Client: The target is an SCP domain-containing protein from Mycobacteriaceae.

Target sequence: MPVSVRQCARVLPAAVVVLATATVGAPDAHADNKRLNSAVVSAVYTLQHQAGCTNDVVRNNALTLAAEWHAEDMMSNRNINGDTGSDGSTPQDRANAAGFRGRAAETVAINPAIAISSLELVNQWYSNPDDMAIIRDCANNTIGVWSDNSMDRTVVVAVYGQPDLPKR

Starting nanobody: QVQLAESGGGLVQPGGSLRLSCSASGGISAFYETGWYRQAPGKQRELVASIKISVDVTTNYADSVKGRFTISRDNVEKRVYLEMNNLKPEDTAVYYCNAKYPKAEYWGQGTQVTVSS

The predicted pose of the binder on its target:
């Protein structure tokens, strides 16, 4: 009977939970969407695992910035309803400019109202085969999410990434 | 259609200060890089300062203005600023706001800065 005792005891201190008691009230793009964005990340994780993925879905700041840029572009340019930016840029072009190294894909949700629940937004993607093909791809293991809203329009952009490895 | 608008230029004595401001019709936050260029009479347009928003905020300054000028971006006011201190006659130029989107570059009409006794 082999006995292998390998104790990698990493005593990590308890995570310091910073209590964010942010007061909601700003009429412009604001930190209020932080909860929506986080809920979307959690939903993508769930959808991936329902599809058989075993990976985590890790937030990436470059993908989040790319998502922000496109969300703001869509809010400023009401004729944009998809992935192509006002300058003709693709999700990959924006991810590259944000500093992401790897392949990027994108899903977009639009609601002609001031708000959208994360459940309603994810249901839009769930009912769209092209969006679900992106979400179900287990290689898409990093994500950035941004949402923005006005009185008559809410946009949510999720940018998914497959990071490059250092070697080939 | 994106339009950039500069303000804050004018006439100032050497050693003085000015603050330039730039806004975009669709909001400045949609651009990954914004900046200020200047063109003096008889010279080519040159970079003065830029601010790039990626995973990190990165600023870049021309050597001639380093330590005297500061670029900043205000996400609440949706503006890009250039604080110009200790102004010199050689800073006299038309100053242009610049904004970059991944496949496009935009310019303002310019604002005159004159440093003279």
């Amino acid at each position: 009977m082999p006995v292998s005792v390998r104790q990698c005891a990493r005593v990590l201190p308890a995570a310091v939970v910073v209590l964010a008691t942010a007061t909601v009230g700003a009429p412009d793009a604001h930190a209020d969407n932080k909860r929506l964005n986080s809920a979307v990340v959690s939903a993508v994780y769930t959808l991936q695992h329902q599809a058989g993925c075993t990976n985590d879905v890790v937030r990436n700041n470059a993908l989040t910035l790319a998502a922000e840029w496109h969300a703001e572009d869509m809010m400023s340019n009401r004729n944009i309803n998809g992935d192509t930016g006002s300058d003709g840029s693709t999700p990959q072009d924006r991810a590259n400019a944000a500093g992401f190294r790897g392949r990027a894909a994108e899903t977009v949700a639009i609601n002609p109202a001031i708000a959208i629940s994360s459940l309603e937004l994810v249901n839009q993607w769930y009912s769209n085969p092209d969006d679900m093909a992106i979400i179900r791809d287990c290689a898409n293991n990093t994500i950035g999410v941004w949402s923005d809203n006005s009185m008559d329009r809410t946009v949510v952009v999720a940018v998914y990434g497959q990071p490059d490895l250092p070697k080939r | 259609q994106v339009q950039l608008a500069e303000s804050g230029g004018g006439l100032v004595q050497p050693g003085g200060s000015l603050r330039l401001s730039c806004s975009a019709s669709g909001g400045i936050s949609a651009f990954y890089e914004t900046g200020w260029y200047r063109q003096a009479p008889g010279k080519q347009r040159e970079l003065v300062a830029s601010i790039k928003i990626s995973v990190d905020v990165t600023t870049n300054y021309a050597d001639s203005v380093k330590g005297r000028f500061t670029i900043s971006r205000d996400n609440v006011e949706k503006r890009v600023y250039l604080e110009m201190n200790n102004l010199k006659p050689e800073d006299t130029a038309v100053y242009y706001c610049n904004a970059k989107y991944p496949k496009a570059e935009y310019w303002g009409q310019g604002t005159q800065v004159t440093v003279s006794s």

Consultant: Every structure and binding outcome here is a computed prediction, not a measurement.

Client: What does Y to R at position 32 of the binder do?

Consultant: Y32, in CDR1, rests against target W69 and A97. Predicted affinity is about unchanged, so the starting design remains the parent. Arginine keeps only the W69 contact, suggesting that a ring is dispensable here.

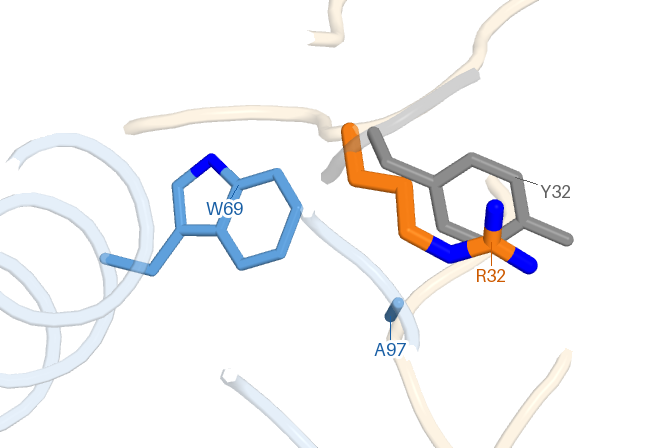
Y to R at position 32, overlaid, with the old side chain gray, the new one orange, and target W69 and A97 blue. The close-ups each come from a single predicted structure, whose polar contacts are dashed; the description keeps to bonds found in a majority of the models.

Client: And A to S at position 104, in CDR3?

Consultant: A104 grazes target D87. The predicted effect is neutral, and the parent stays. Serine grazes D87 too, while binder S54 and V55 gain contacts with target A98 to no evident benefit.

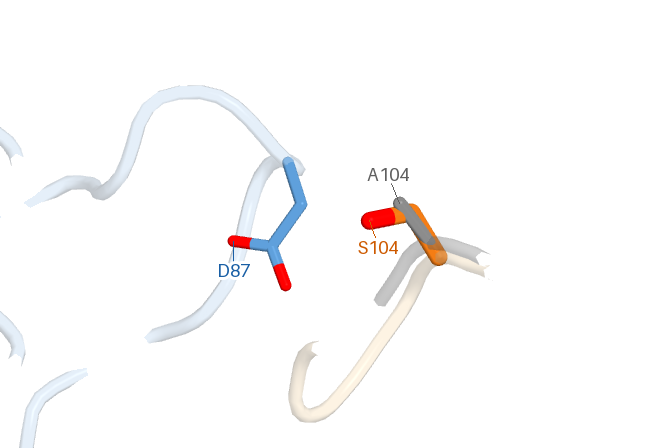
A to S at position 104, overlaid beside target D87.

Client: What about G to I at position 26, in CDR1?

Consultant: G26 has no lasting contact with the target. The mutant is predicted to bind about as well and is not kept. Isoleucine touches target S76 and makes a backbone hydrogen bond to it, which apparently adds little.

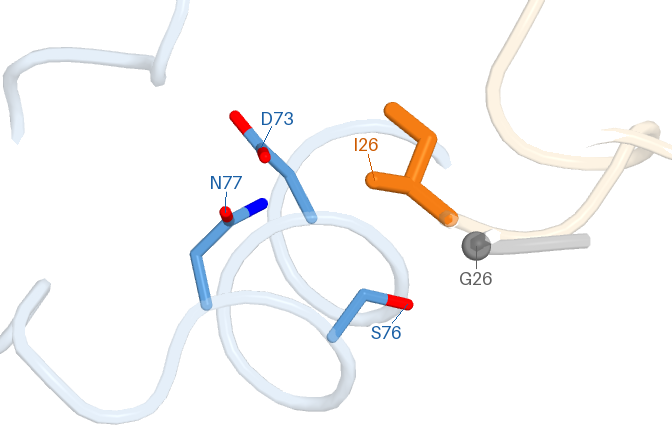
G to I at position 26, near target D73, S76 and N77.

Client: How does A to P at position 104 fare, where alanine brushes target D87?

Consultant: It is expected to hurt. The mutant has no reliable placement on the target. Since serine is tolerated, proline may be restricting the loop's backbone.

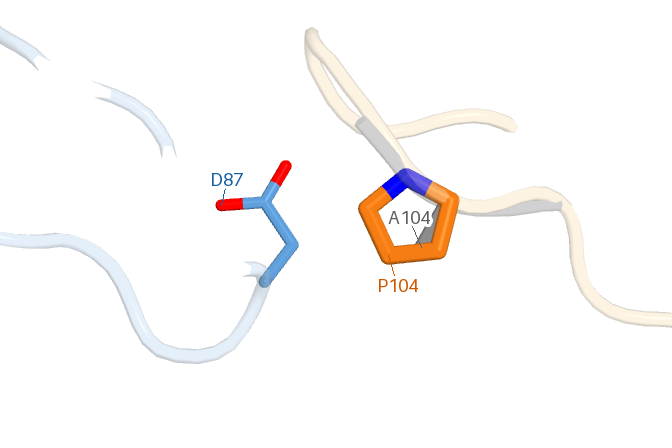
A to P at position 104, superimposed on the parent's pose beside target D87.

Client: Suppose we combine Y to D at position 32, V to R at position 55 and A to G at position 104.

Consultant: Y32 contacts target W69 and A97, V55 in CDR2 meets target A62, and A104 skims target D87. Predicted affinity decreases. No clear binding mode emerges. Putting charges at two nonpolar contacts may be costly, but no single mutation can be blamed.

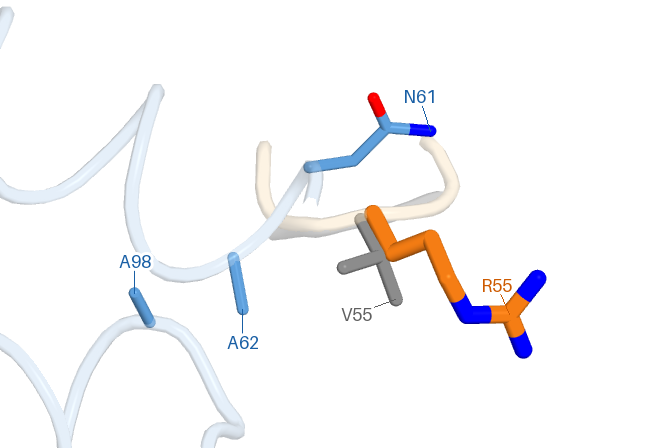
V to R at position 55, superimposed on the parent's pose near target N61, A62 and A98.

Client: And Y to K at position 32, V to A at position 55 and K to G at position 103?

Consultant: Y32 and V55 have those same partners. K103, in CDR3, lies against target D87, S89 and D93, with a backbone hydrogen bond to D87 and a salt bridge to D93. This mutant is predicted to bind worse. Its placement is uncertain. Glycine cannot form that bridge, though the other mutations may matter too.

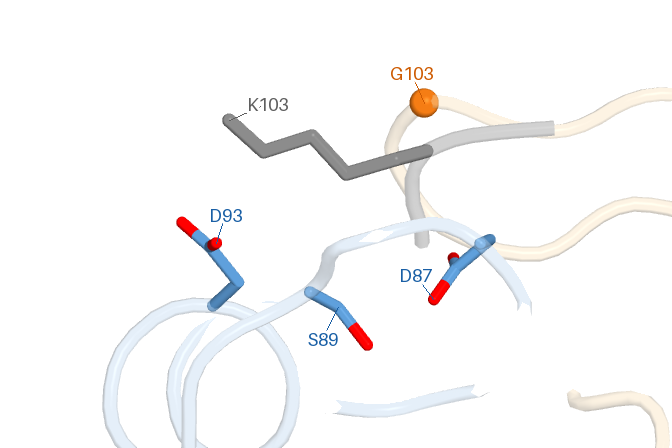
K to G at position 103, superimposed on the parent's pose near target D87, S89 and D93.

Client: What does P to D at position 102 do?

Consultant: P102, in CDR3, sits against target R94 and A97. The mutation is expected to reduce affinity. The modelled complex is unreliable, but nearby target D87 and D93 could repel another carboxylate.

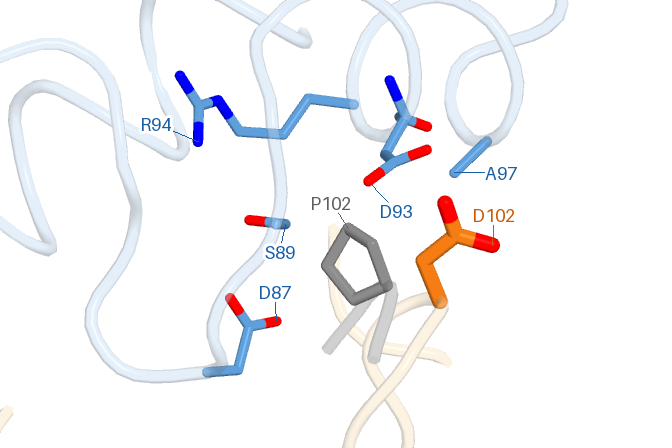
P to D at position 102, near target D87, D93, R94 and A97.

Client: How about G to Q at position 26, S to Y at position 54 and P to H at position 102?

Consultant: G26 has no stable partner, S54 in CDR2 brushes target L65 and A98, and P102 meets target R94 and A97. The predicted effect is negative. All three side chains grow, but without a trustworthy structure the cause stays open.

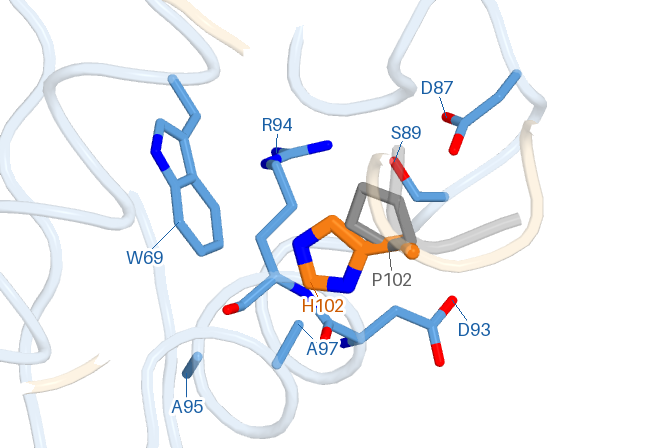
P to H at position 102, superimposed on the parent's pose near target D93, R94 and A97.

Client: And F to L at position 31, V to I at position 55 and P to Y at position 102?

Consultant: F31, in CDR1, lightly touches target W69, V55 meets target A62, and P102 meets target R94 and A97. The combination is expected to hurt. It finds no convincing fit. A ring may suit position 102 poorly, although neither histidine nor tyrosine appears there as a lone mutation.

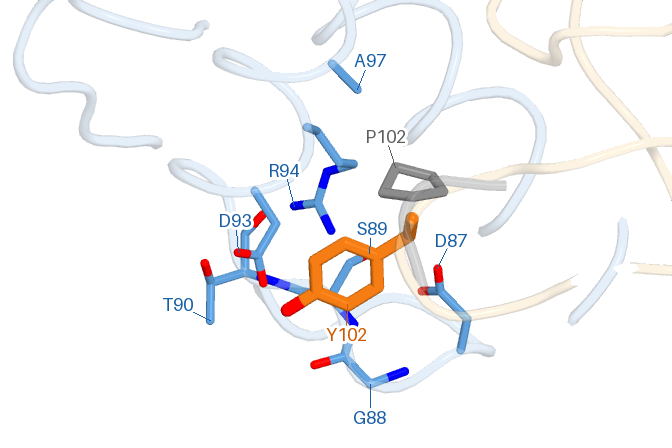
P to Y at position 102, superimposed on the parent's pose near target D93, R94 and A97.

Client: What about Y to M at position 101, in CDR3?

Consultant: Y101 hydrogen-bonds to the backbone of target W69 and leans on target D87. Predicted affinity increases greatly, and this mutant becomes the parent. Methionine gives up the hydrogen bond but contacts target D73 as well as D87. Binder S29 and A30 now reach target E72 and D73 respectively, and the backbones of binder V55 and target A98 form a hydrogen bond. A slimmer, flexible side chain probably lets all three loops settle better.

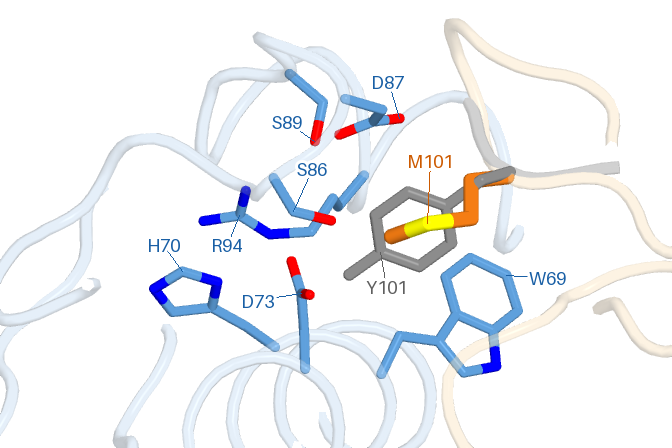
Y to M at position 101, near target W69, D73 and D87.

Client: On that parent, what of G to P at position 26, K to R at position 103 and Y to L at position 106?

Consultant: G26 now makes a backbone hydrogen bond to target S76, K103 bridges to target D93, and Y106 in CDR3 grazes target S86 and D87. The mutant is predicted to bind worse. Arginine preserves the bridge, but P26 touches S76 without the hydrogen bond and L106 has no lasting contact. The binder shifts, losing its A30 contact with target E72 and its V55 bond to target A98. Proline's lack of an amide hydrogen may contribute.

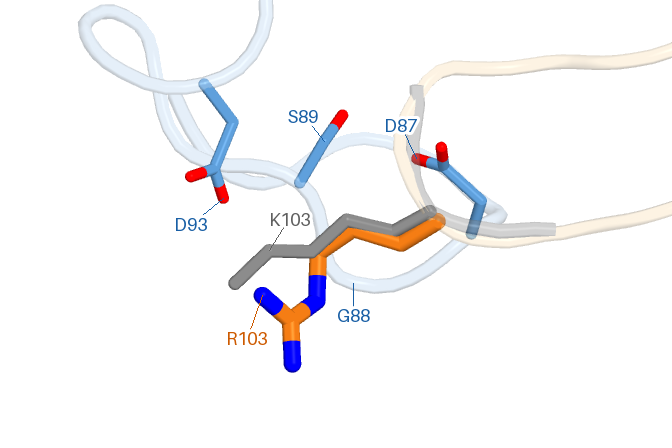
K to R at position 103, overlaid near target D87, S89 and D93.

Client: And S to F at position 54?

Consultant: S54 skims target L65, A97 and A98. Predicted affinity decreases. The ring lies against target A97, A98 and G99, but binder V55 loses its backbone bond to A98 and binder P102 leaves target S89. The extra bulk seems to unseat other contacts.

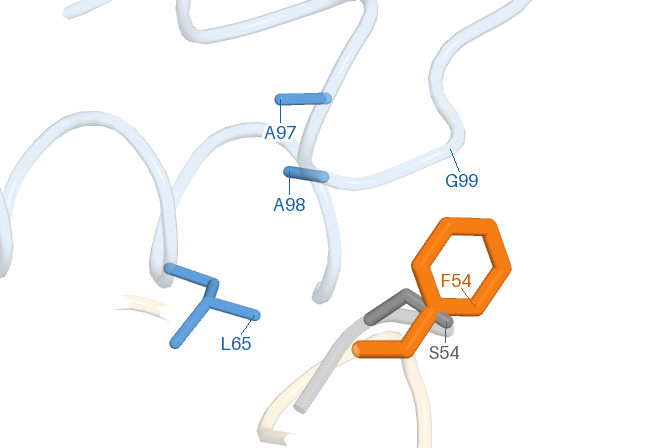
S to F at position 54, near target L65, A97, A98 and G99.

Client: What does A to I at position 104 do, with alanine now resting on target D87?

Consultant: Predicted affinity holds about level, so alanine stays. Isoleucine touches the same residue, and its extra carbons apparently find nothing useful.

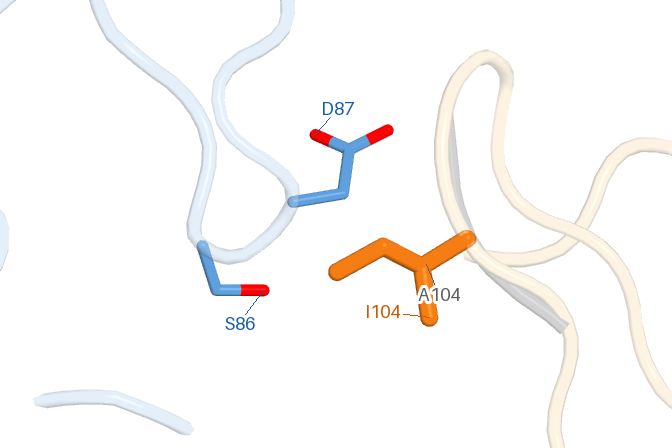
A to I at position 104, beside target S86 and D87.

Client: How about S to R at position 29, Y to V at position 32 and K to Y at position 103?

Consultant: S29, in CDR1, touches target E72, Y32 touches target W69, and K103 engages target D87, S89 and D93. Together the mutations are expected to enhance affinity, and all three pass into the parent. R29 keeps E72 and adds a salt bridge to target E68, while V32 still meets W69. Y103 retains lysine's partners, replacing the bridge to D93 with a hydrogen bond. Binder P102 loses target R94 and A97. Arginine plausibly suits the acidic helix face, but the credit cannot be divided.

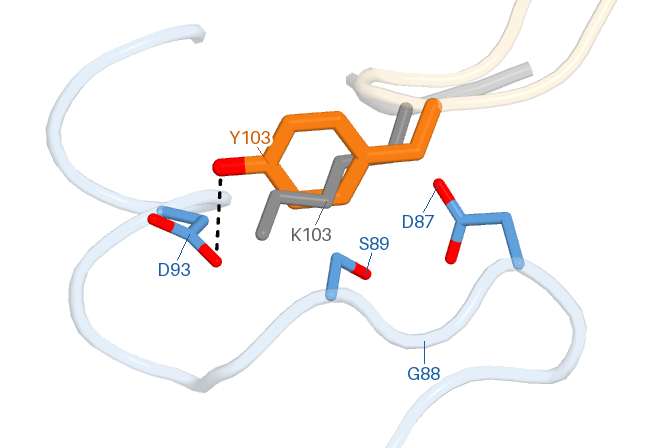
K to Y at position 103, near target D87, S89 and D93.

Client: And P to L at position 102, where proline now contacts only target S89?

Consultant: This mutant is predicted to bind better and becomes the parent. Leucine contacts target S89, D93, R94 and A97 and makes a backbone hydrogen bond to target D87, while binder V55 gains target N61. Replacing proline frees an amide hydrogen, but so does aspartate, which is expected to hurt in the starting design. Leucine's nonpolar shape therefore probably matters too.

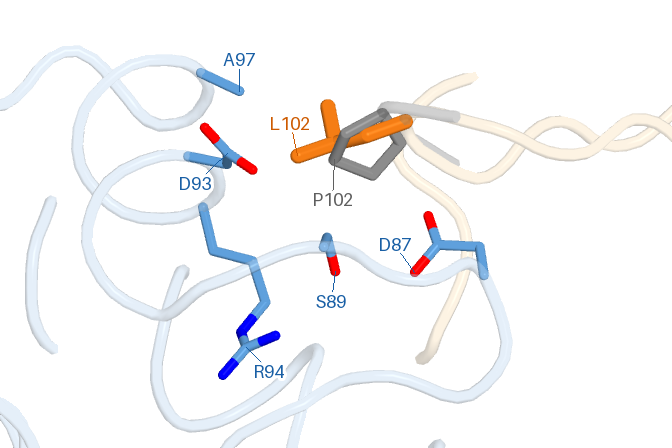
P to L at position 102, near target D87, S89, D93, R94 and A97.

Client: What about G to S at position 26, V to Y at position 32 and Y to H at position 103?

Consultant: G26 bonds to target S76, V32 meets target W69, and Y103 bonds to target D87 and D93. The predicted effect is negative, so the parent stands. Positions 26 and 32 keep their partners, but H103 loses D93 and binder V55 loses target N61. Histidine may be too short, though its effect is not isolated.

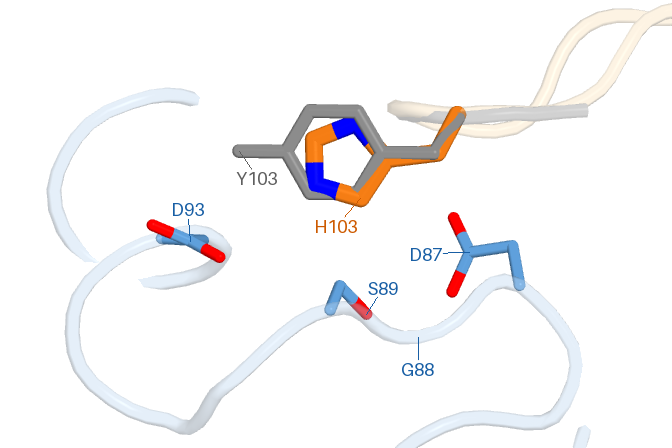
Y to H at position 103, near target D87, S89 and D93.

Client: Which design is best overall?

Consultant: The current parent, carrying R29, V32, M101, L102 and Y103. It is predicted to bind far better than the start, with a confidently modelled interface.

Its sequence: QVQLAESGGGLVQPGGSLRLSCSASGGIRAFVETGWYRQAPGKQRELVASIKISVDVTTNYADSVKGRFTISRDNVEKRVYLEMNNLKPEDTAVYYCNAKMLYAEYWGQGTQVTVSS

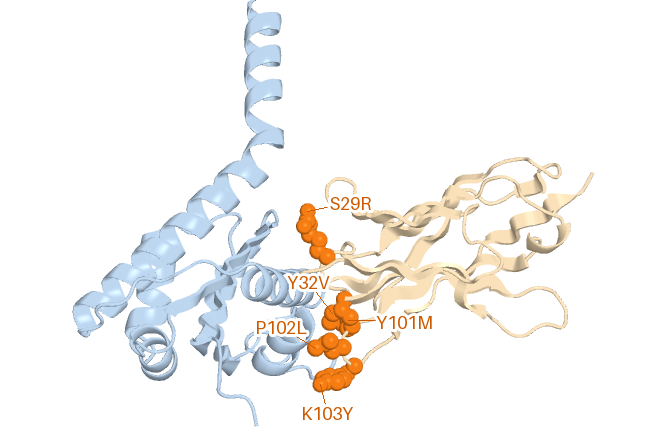
The whole final complex, with the target pale blue, the binder pale orange and the mutated side chains as orange spheres.

Client: So what does this target want from a binder?

Consultant: The predictions favor a CDR3 gathered around target D87: flexible methionine at 101, nonpolar leucine at 102, and a side chain at 103 long enough to bond with target D93. The backbones of 102 and 103 both hydrogen-bond to D87.

In CDR1, they favor arginine at 29 facing target E68 and E72 and a nonpolar contact from 32 to target W69, though R29, V32 and Y103 are supported only as a set. Position 26 should keep its backbone free to bond with target S76. In CDR2, they favor aliphatic I53 against target L65, a small residue at 54, and V55 against target N61 and A62 with its backbone bonded to target A98.

They argue against aspartate at 102, proline at 104 and a bulky ring at 54, and more tentatively against rings at 102 and proline at 26.